# Side-chain replacements in a minibinder against an MxaD family protein

Target, an MxaD family protein from Pseudomonadota: MANFAGDLTVKREITVNASPETTWKLIGDFNHLDVWHPVVVASELTEGNSQSTGAVRVLTLGNGDTITEKLVELNNDDKTYSYAITASKLPVADYVGTITVKPAENGQSMVTWSSTFDAATDVTDSDAIEGTAGIYVAGLTSIQKHFQ

Starting minibinder, 64 residues: QNREPHVMIVVTREQIKKMSTSEIFAVLALIVRLGIEHAIKNGMPEPDVEVEFDKDGNLVHRIF

Here is the predicted structure of the unmutated complex.
Amino acid sequence: MANFAGDLTVKREITVNASPETTWKLIGDFNHLDVWHPVVVASELTEGNSQSTGAVRVLTLGNGDTITEKLVELNNDDKTYSYAITASKLPVADYVGTITVKPAENGQSMVTWSSTFDAATDVTDSDAIEGTAGIYVAGLTSIQKHFQ
Amino acid sequence: QNREPHVMIVVTREQIKKMSTSEIFAVLALIVRLGIEHAIKNGMPEPDVEVEFDKDGNLVHRIF
């Protein structure tokens, strides 16, 4: 049985006041989401390490619920990684996310967070899109403030 | 330049602990929806929203 990414997409970007290298040190480690994302209070690797595809992280949210995610692809030279949700109470399905850091003007960086997914059963497409965008806004603004 | 938000929504740490994951997701969706609506009403090319933890652990949502 083949797993395919969903039909909905979300993409958010923000400029941060740090070089791509400095930015990537903060956000390019698969096990650092709890360091910078305000909704995530803990992250633990249960398989592999942050530099190997197939690594698994378990994220703990502020309410104690968890999200389990698998590292699908990592390229440190291109400063990008992709991951898939394998267990979650979030109202999305077939979720694959990607975080990328690219150079921007004046030695700054552009951080892009994007995904493809479906809305979960009985969830509207707009609710799934808007909640996912909210997760990205929260994380990206936190990264931006970190480097101010 | 200091700026004041048009809307501010605060969810306390104690409230977050009592919320389901779907409810947390819905609050995040709400701020984006309100930000989009505000941007359209005011002719902004895109929404101007911030979400962050404050020093007391509260999740603060701002629309500018």

The site combines a helical stretch of the target, from about E130 to K145, with loops around P38, N63 and L90. The binder meets it mainly through its second helix and second strand. All structures and outcomes here are computed rather than measured, with each effect judged by comparing predicted interfaces. Each mutant is built on and compared with the parent, the best design so far.

## 1. Positions 17 and 21

Problem: How does the binder fare with K to Y at position 17 and T to R at position 21?

Solution: It ranks far worse. In the parent, binder K17 only grazes the target, while T21 in helix 2 hydrogen-bonds to target N63 and D65 and rests against K89 and L90. That makes position 21 the likelier cause, but the mutant has no reliable binding pose to inspect.

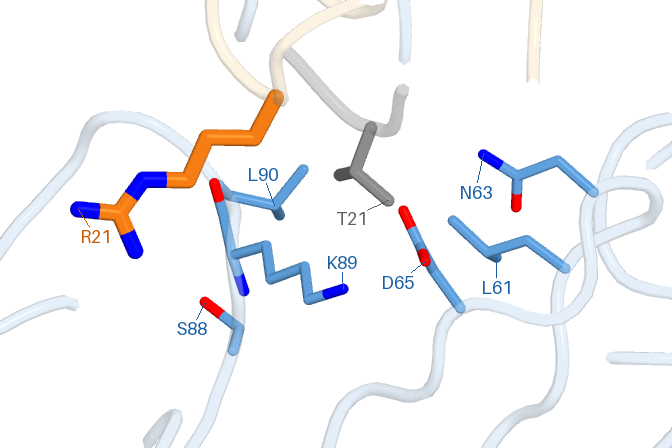
T to R at position 21, with the old side chain gray, the new one orange and target residues, including N63, D65 and K89, blue. Dashes in these pictures mark polar contacts in a single prediction; a bond that most other predictions lack is treated as absent in the text.

## 2. Position 17

Problem: What follows from K to I at position 17, in helix 1?

Solution: The replacement is predicted to be tolerated, and the parent stays. Either side chain only brushes target G62 and N63, suggesting that this position contributes little.

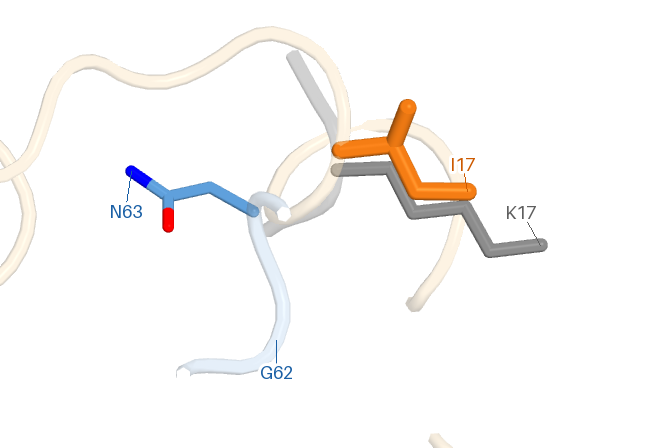
K to I at position 17, beside target G62 and N63.

## 3. Positions 29 and 47

Problem: What is the effect of A to R at position 29 with P to W at position 47?

Solution: The mutant is a poorer predicted binder. Its R29 gains a salt bridge to target D127, while W47, in a loop, hardly reaches the target. Binder R33 loses its packing against target E130, and binder E50 its salt bridge to target K145. These losses may outweigh the gain, though neither replacement can be singled out.

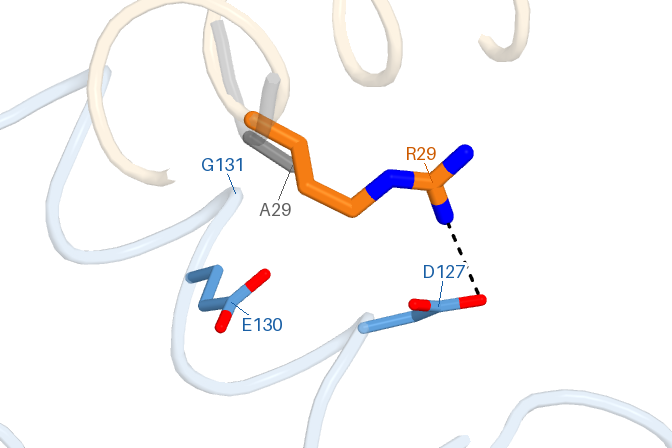
A to R at position 29, with target D127, E130 and G131.

## 4. Position 21

Problem: How does T to K at position 21 rank?

Solution: It ranks far worse, and the binder cannot be placed with confidence. Lysine removes the hydroxyl suited to bonding with target N63 and D65 and, like arginine in mutant 1, would bring positive charge near target K89. Either change could disturb the fit.

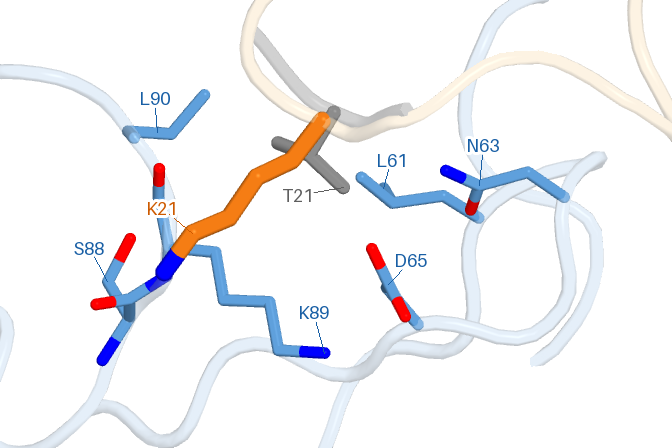
T to K at position 21, overlaid on the parent's pose near target N63, D65 and K89.

## 5. Positions 21 and 53

Problem: What happens with T to W at position 21 and F to M at position 53?

Solution: The ranking is about level, so the parent stays. Binder W21 trades hydrogen bonds for nonpolar contact with target V39, L61 and L90, while binder M53 still touches target P38. Unless M53 masks a cost, position 21 has room for bulk, which points to charge as the trouble with lysine and arginine.

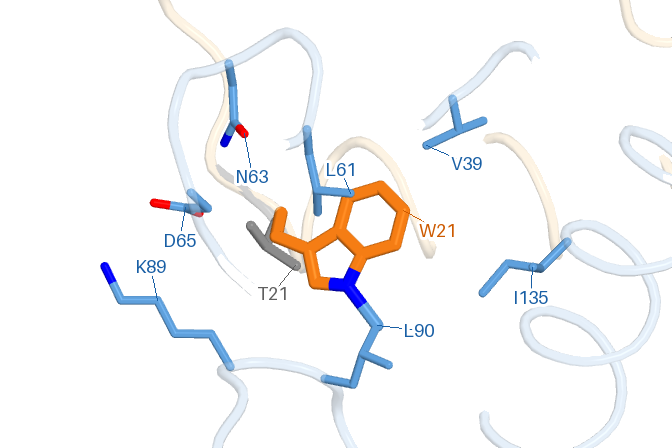
T to W at position 21, among target V39, L61, N63 and L90.

## 6. Position 53

Problem: What does F to D at position 53, in strand 2, do?

Solution: This mutant ranks far better and becomes the parent. Both side chains lie against target P38, so the contacts do not explain the gain. Possibly a polar group suits this edge of the interface better than an aromatic ring.

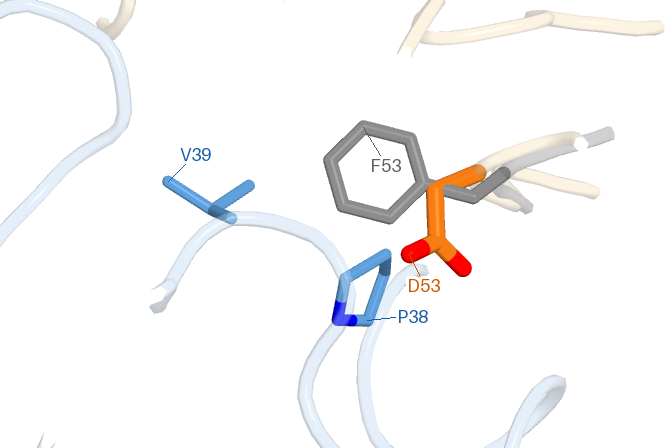
F to D at position 53, next to target P38 and V39.

## 7. Positions 29 and 49

Problem: How does A to H at position 29 combine with V to Y at position 49?

Solution: The pair is predicted to be severely damaging. Binder H29 adds a hydrogen bond to target E130, and binder Y49 keeps contact with target V137. However, binder F25 and R33 lose packing against target A128 and E130, respectively. One or both larger side chains may shift helix 2.

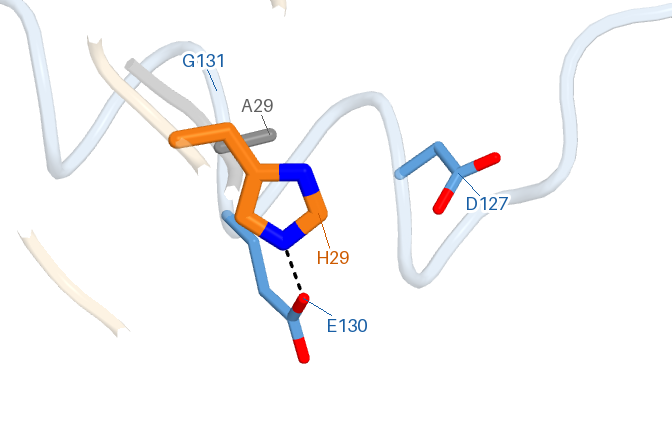
A to H at position 29, facing target D127, E130 and G131.

## 8. Position 22

Problem: What comes of S to E at position 22, in helix 2?

Solution: The ranking hardly moves, and serine is kept. Glutamate could in principle pair with target K89, but like serine it makes only marginal contact, with no salt bridge.

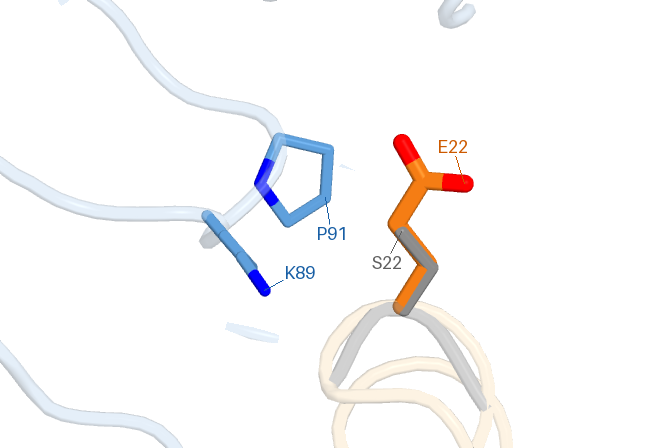
S to E at position 22, near target K89 and P91.

## 9. Position 16

Problem: How does the design respond to I to Q at position 16, in helix 1?

Solution: It is an equally good predicted binder, and the parent stays. Glutamine lies against target G62 as isoleucine does, so this contact seems not to need a hydrophobic side chain. Binder L59 also picks up contact with target V39, without evident benefit.

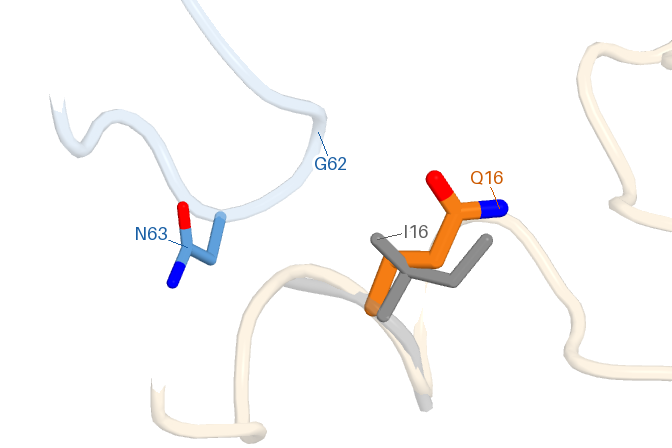
I to Q at position 16, beside target G62 and N63.

## 10. Positions 20 and 25

Problem: What results from S to N at position 20 with F to H at position 25?

Solution: The pair is predicted to be tolerated but is not carried forward. Position 20, in a loop, still just skims target N63. Binder H25 holds on to target L90, P91, A128 and G131 but gives up T132 and I135, so phenylalanine's full reach appears dispensable.

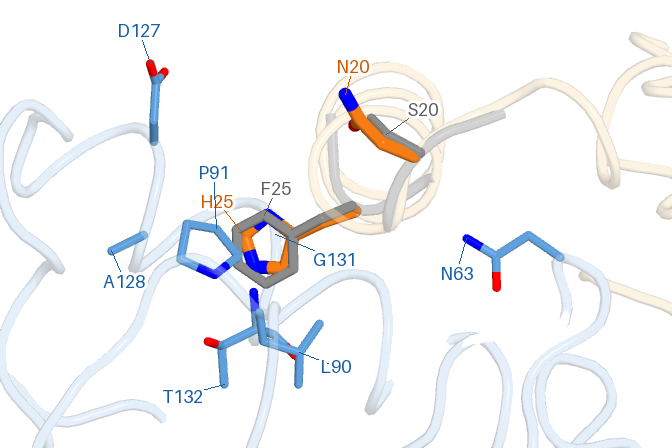
F to H at position 25 and S to N at position 20, with target N63, L90, P91 and G131.

## 11. Position 49

Problem: Where does V to M at position 49, in strand 2, rank?

Solution: It ranks worse than the parent. Both residues touch target V137, so the contacts offer no explanation. Valine's compact, beta-branched shape favors strands and may support this one better than flexible methionine.

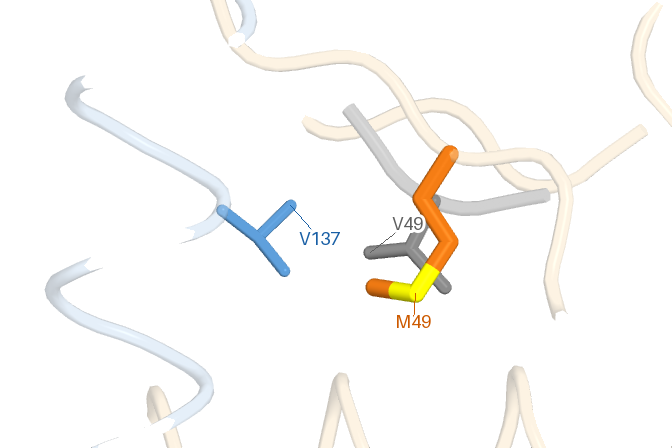
V to M at position 49, beside target V137.

## 12. Positions 22 and 49

Problem: What is predicted for S to Y at position 22 with V to N at position 49?

Solution: This is a poorer predicted binder. Its Y22 gains packing against target P91, but its N49 scarcely reaches target V137 and T141. Given mutant 11, losing valine is a plausible cause, although tyrosine's effect is not isolated.

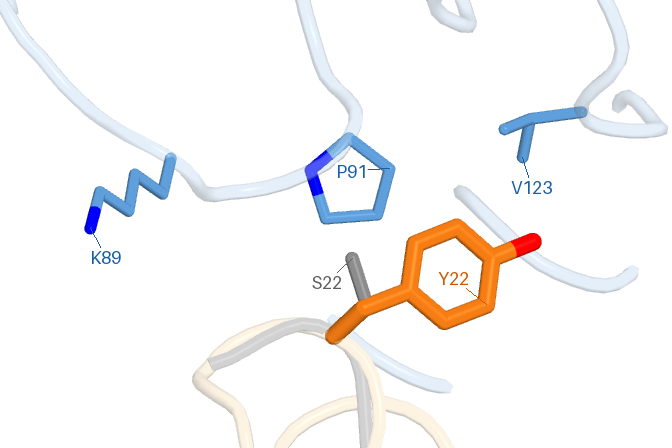
S to Y at position 22, with target K89, P91 and V123.

## 13. Positions 24 and 51

Problem: How do I to H at position 24 and V to L at position 51 fare together?

Solution: They are predicted to be damaging. Position 24 switches contact from target N63 to V39, and binder L51 reaches target P38 as well as A138. Target K145 loses its salt bridge with binder E50, though also its unfavorable closeness to binder R62. The strands may have shifted, and either replacement could be responsible.

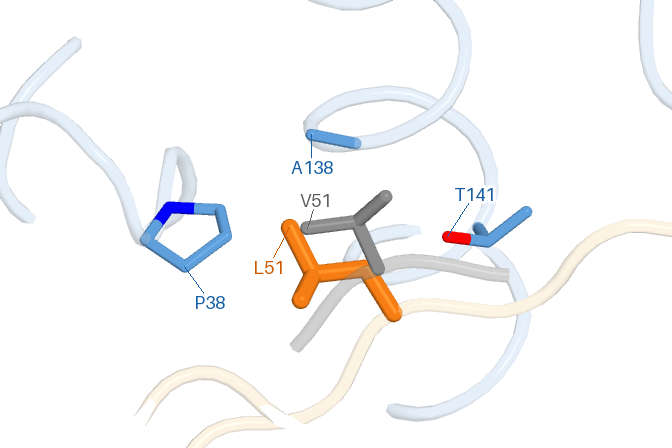
V to L at position 51, among target P38, A138 and T141.

## 14. Position 25

Problem: What does F to W at position 25, in helix 2, change?

Solution: The mutant ranks about the same, leaving the parent in place. Tryptophan adds contact with target V92 and a hydrogen bond to the backbone of target D127. Meanwhile binder T21 parts from target L90, and binder L28 from target I135, so gains and losses may cancel.

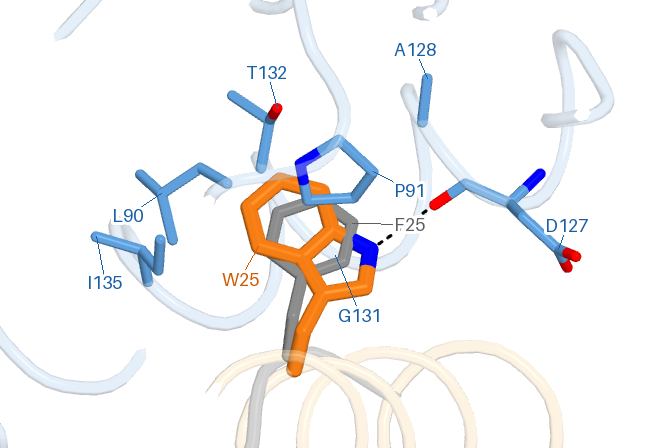
F to W at position 25, with target L90, P91, D127 and I135.

## 15. Positions 20 and 49

Problem: What is the outcome of S to T at position 20 with V to M at position 49?

Solution: The mutant ranks worse. Position 20 remains barely in reach of target N63, and binder M49 only grazes target V137 and T141. Methionine alone is damaging in mutant 11, so it probably accounts for this result too.

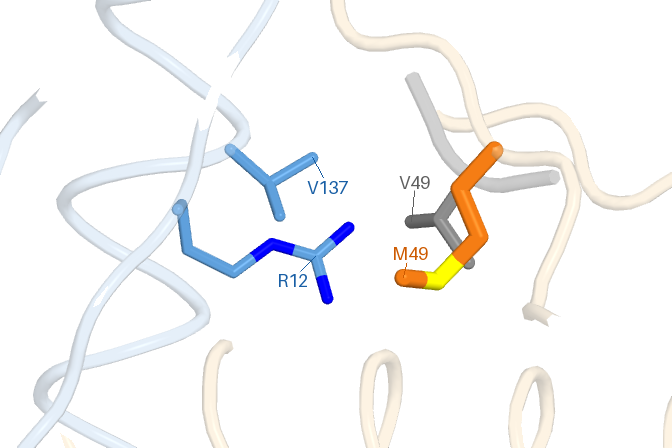
V to M at position 49, near target R12 and V137.

## 16. Positions 25 and 53

Problem: How does the binder fare with F to M at position 25 and D to R at position 53?

Solution: It is a better predicted binder and becomes the parent. Binder M25 keeps contact with target L90, P91, G131 and I135. Binder R53 hydrogen-bonds to the backbone of target P38 and V40 and lies against P38 and V41, a role suited to arginine's length and hydrogen-bond donors.

Packing also rearranges: binder L28, V32 and V51 gain target V39, V137 and P38, respectively, while binder T21, V32 and R33 lose packing against target L90, A133 and E130. Neither replacement can take the credit alone.

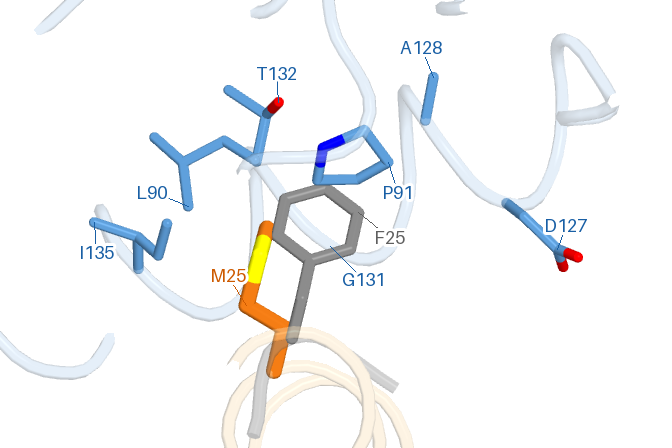
F to M at position 25, among target L90, P91, G131 and I135.

## 17. Position 33

Problem: What follows from R to H at position 33, in helix 2?

Solution: The replacement is predicted to be tolerated, and arginine is kept. A salt bridge to target E130 gives way to a hydrogen bond and packing with the same residue, apparently an even trade.

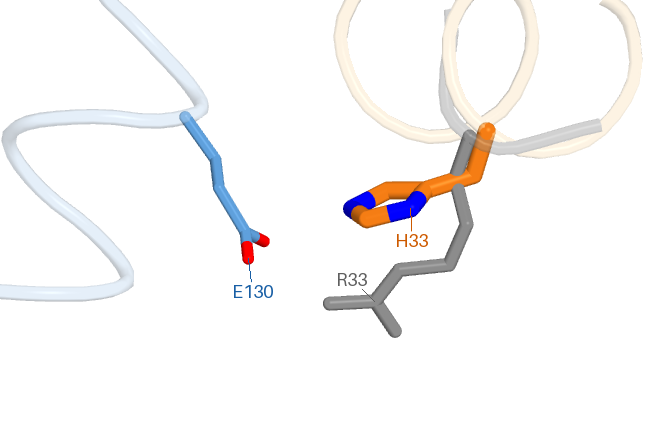
R to H at position 33, facing target E130.

## What the target wants

Mutant 16 is the best design overall and ranks far better than the start. It carries F to M at position 25 and F to R at position 53, the latter by way of aspartate.

Final sequence: QNREPHVMIVVTREQIKKMSTSEIMAVLALIVRLGIEHAIKNGMPEPDVEVERDKDGNLVHRIF

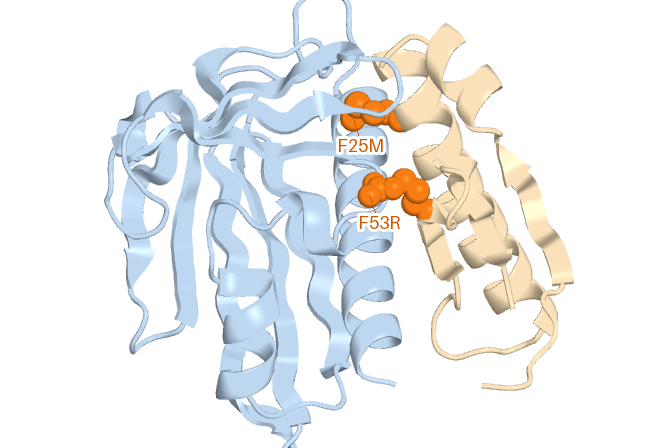
The final complex, with the target pale blue, the binder pale orange and the side chains that differ from the start as orange spheres.

In the binder's second helix, the predictions favor an uncharged residue at position 21, such as threonine bonding to target N63 and D65. Position 25 fills the space between target L90, P91 and the helix, where methionine or an aromatic ring serves. Binder L28 and V32 extend the nonpolar contact, and position 33 offers target E130 a polar partner.

In the second strand, they favor valine at position 49 and a charged side chain over phenylalanine at position 53. The top-ranked combination has arginine there, bonding to the target backbone at P38 and V40, together with methionine at position 25. Binder V51 sits against target P38 and A138, while binder E50 and E52 pair with target K145.

The predictions argue against positive charge at position 21 and against replacing binder V49. Larger residues at position 29 and the paired change at positions 24 and 51 also look unfavorable, though that evidence comes only from double mutants. Added contacts alone do not ensure a better predicted binder, especially when existing ones are lost in exchange.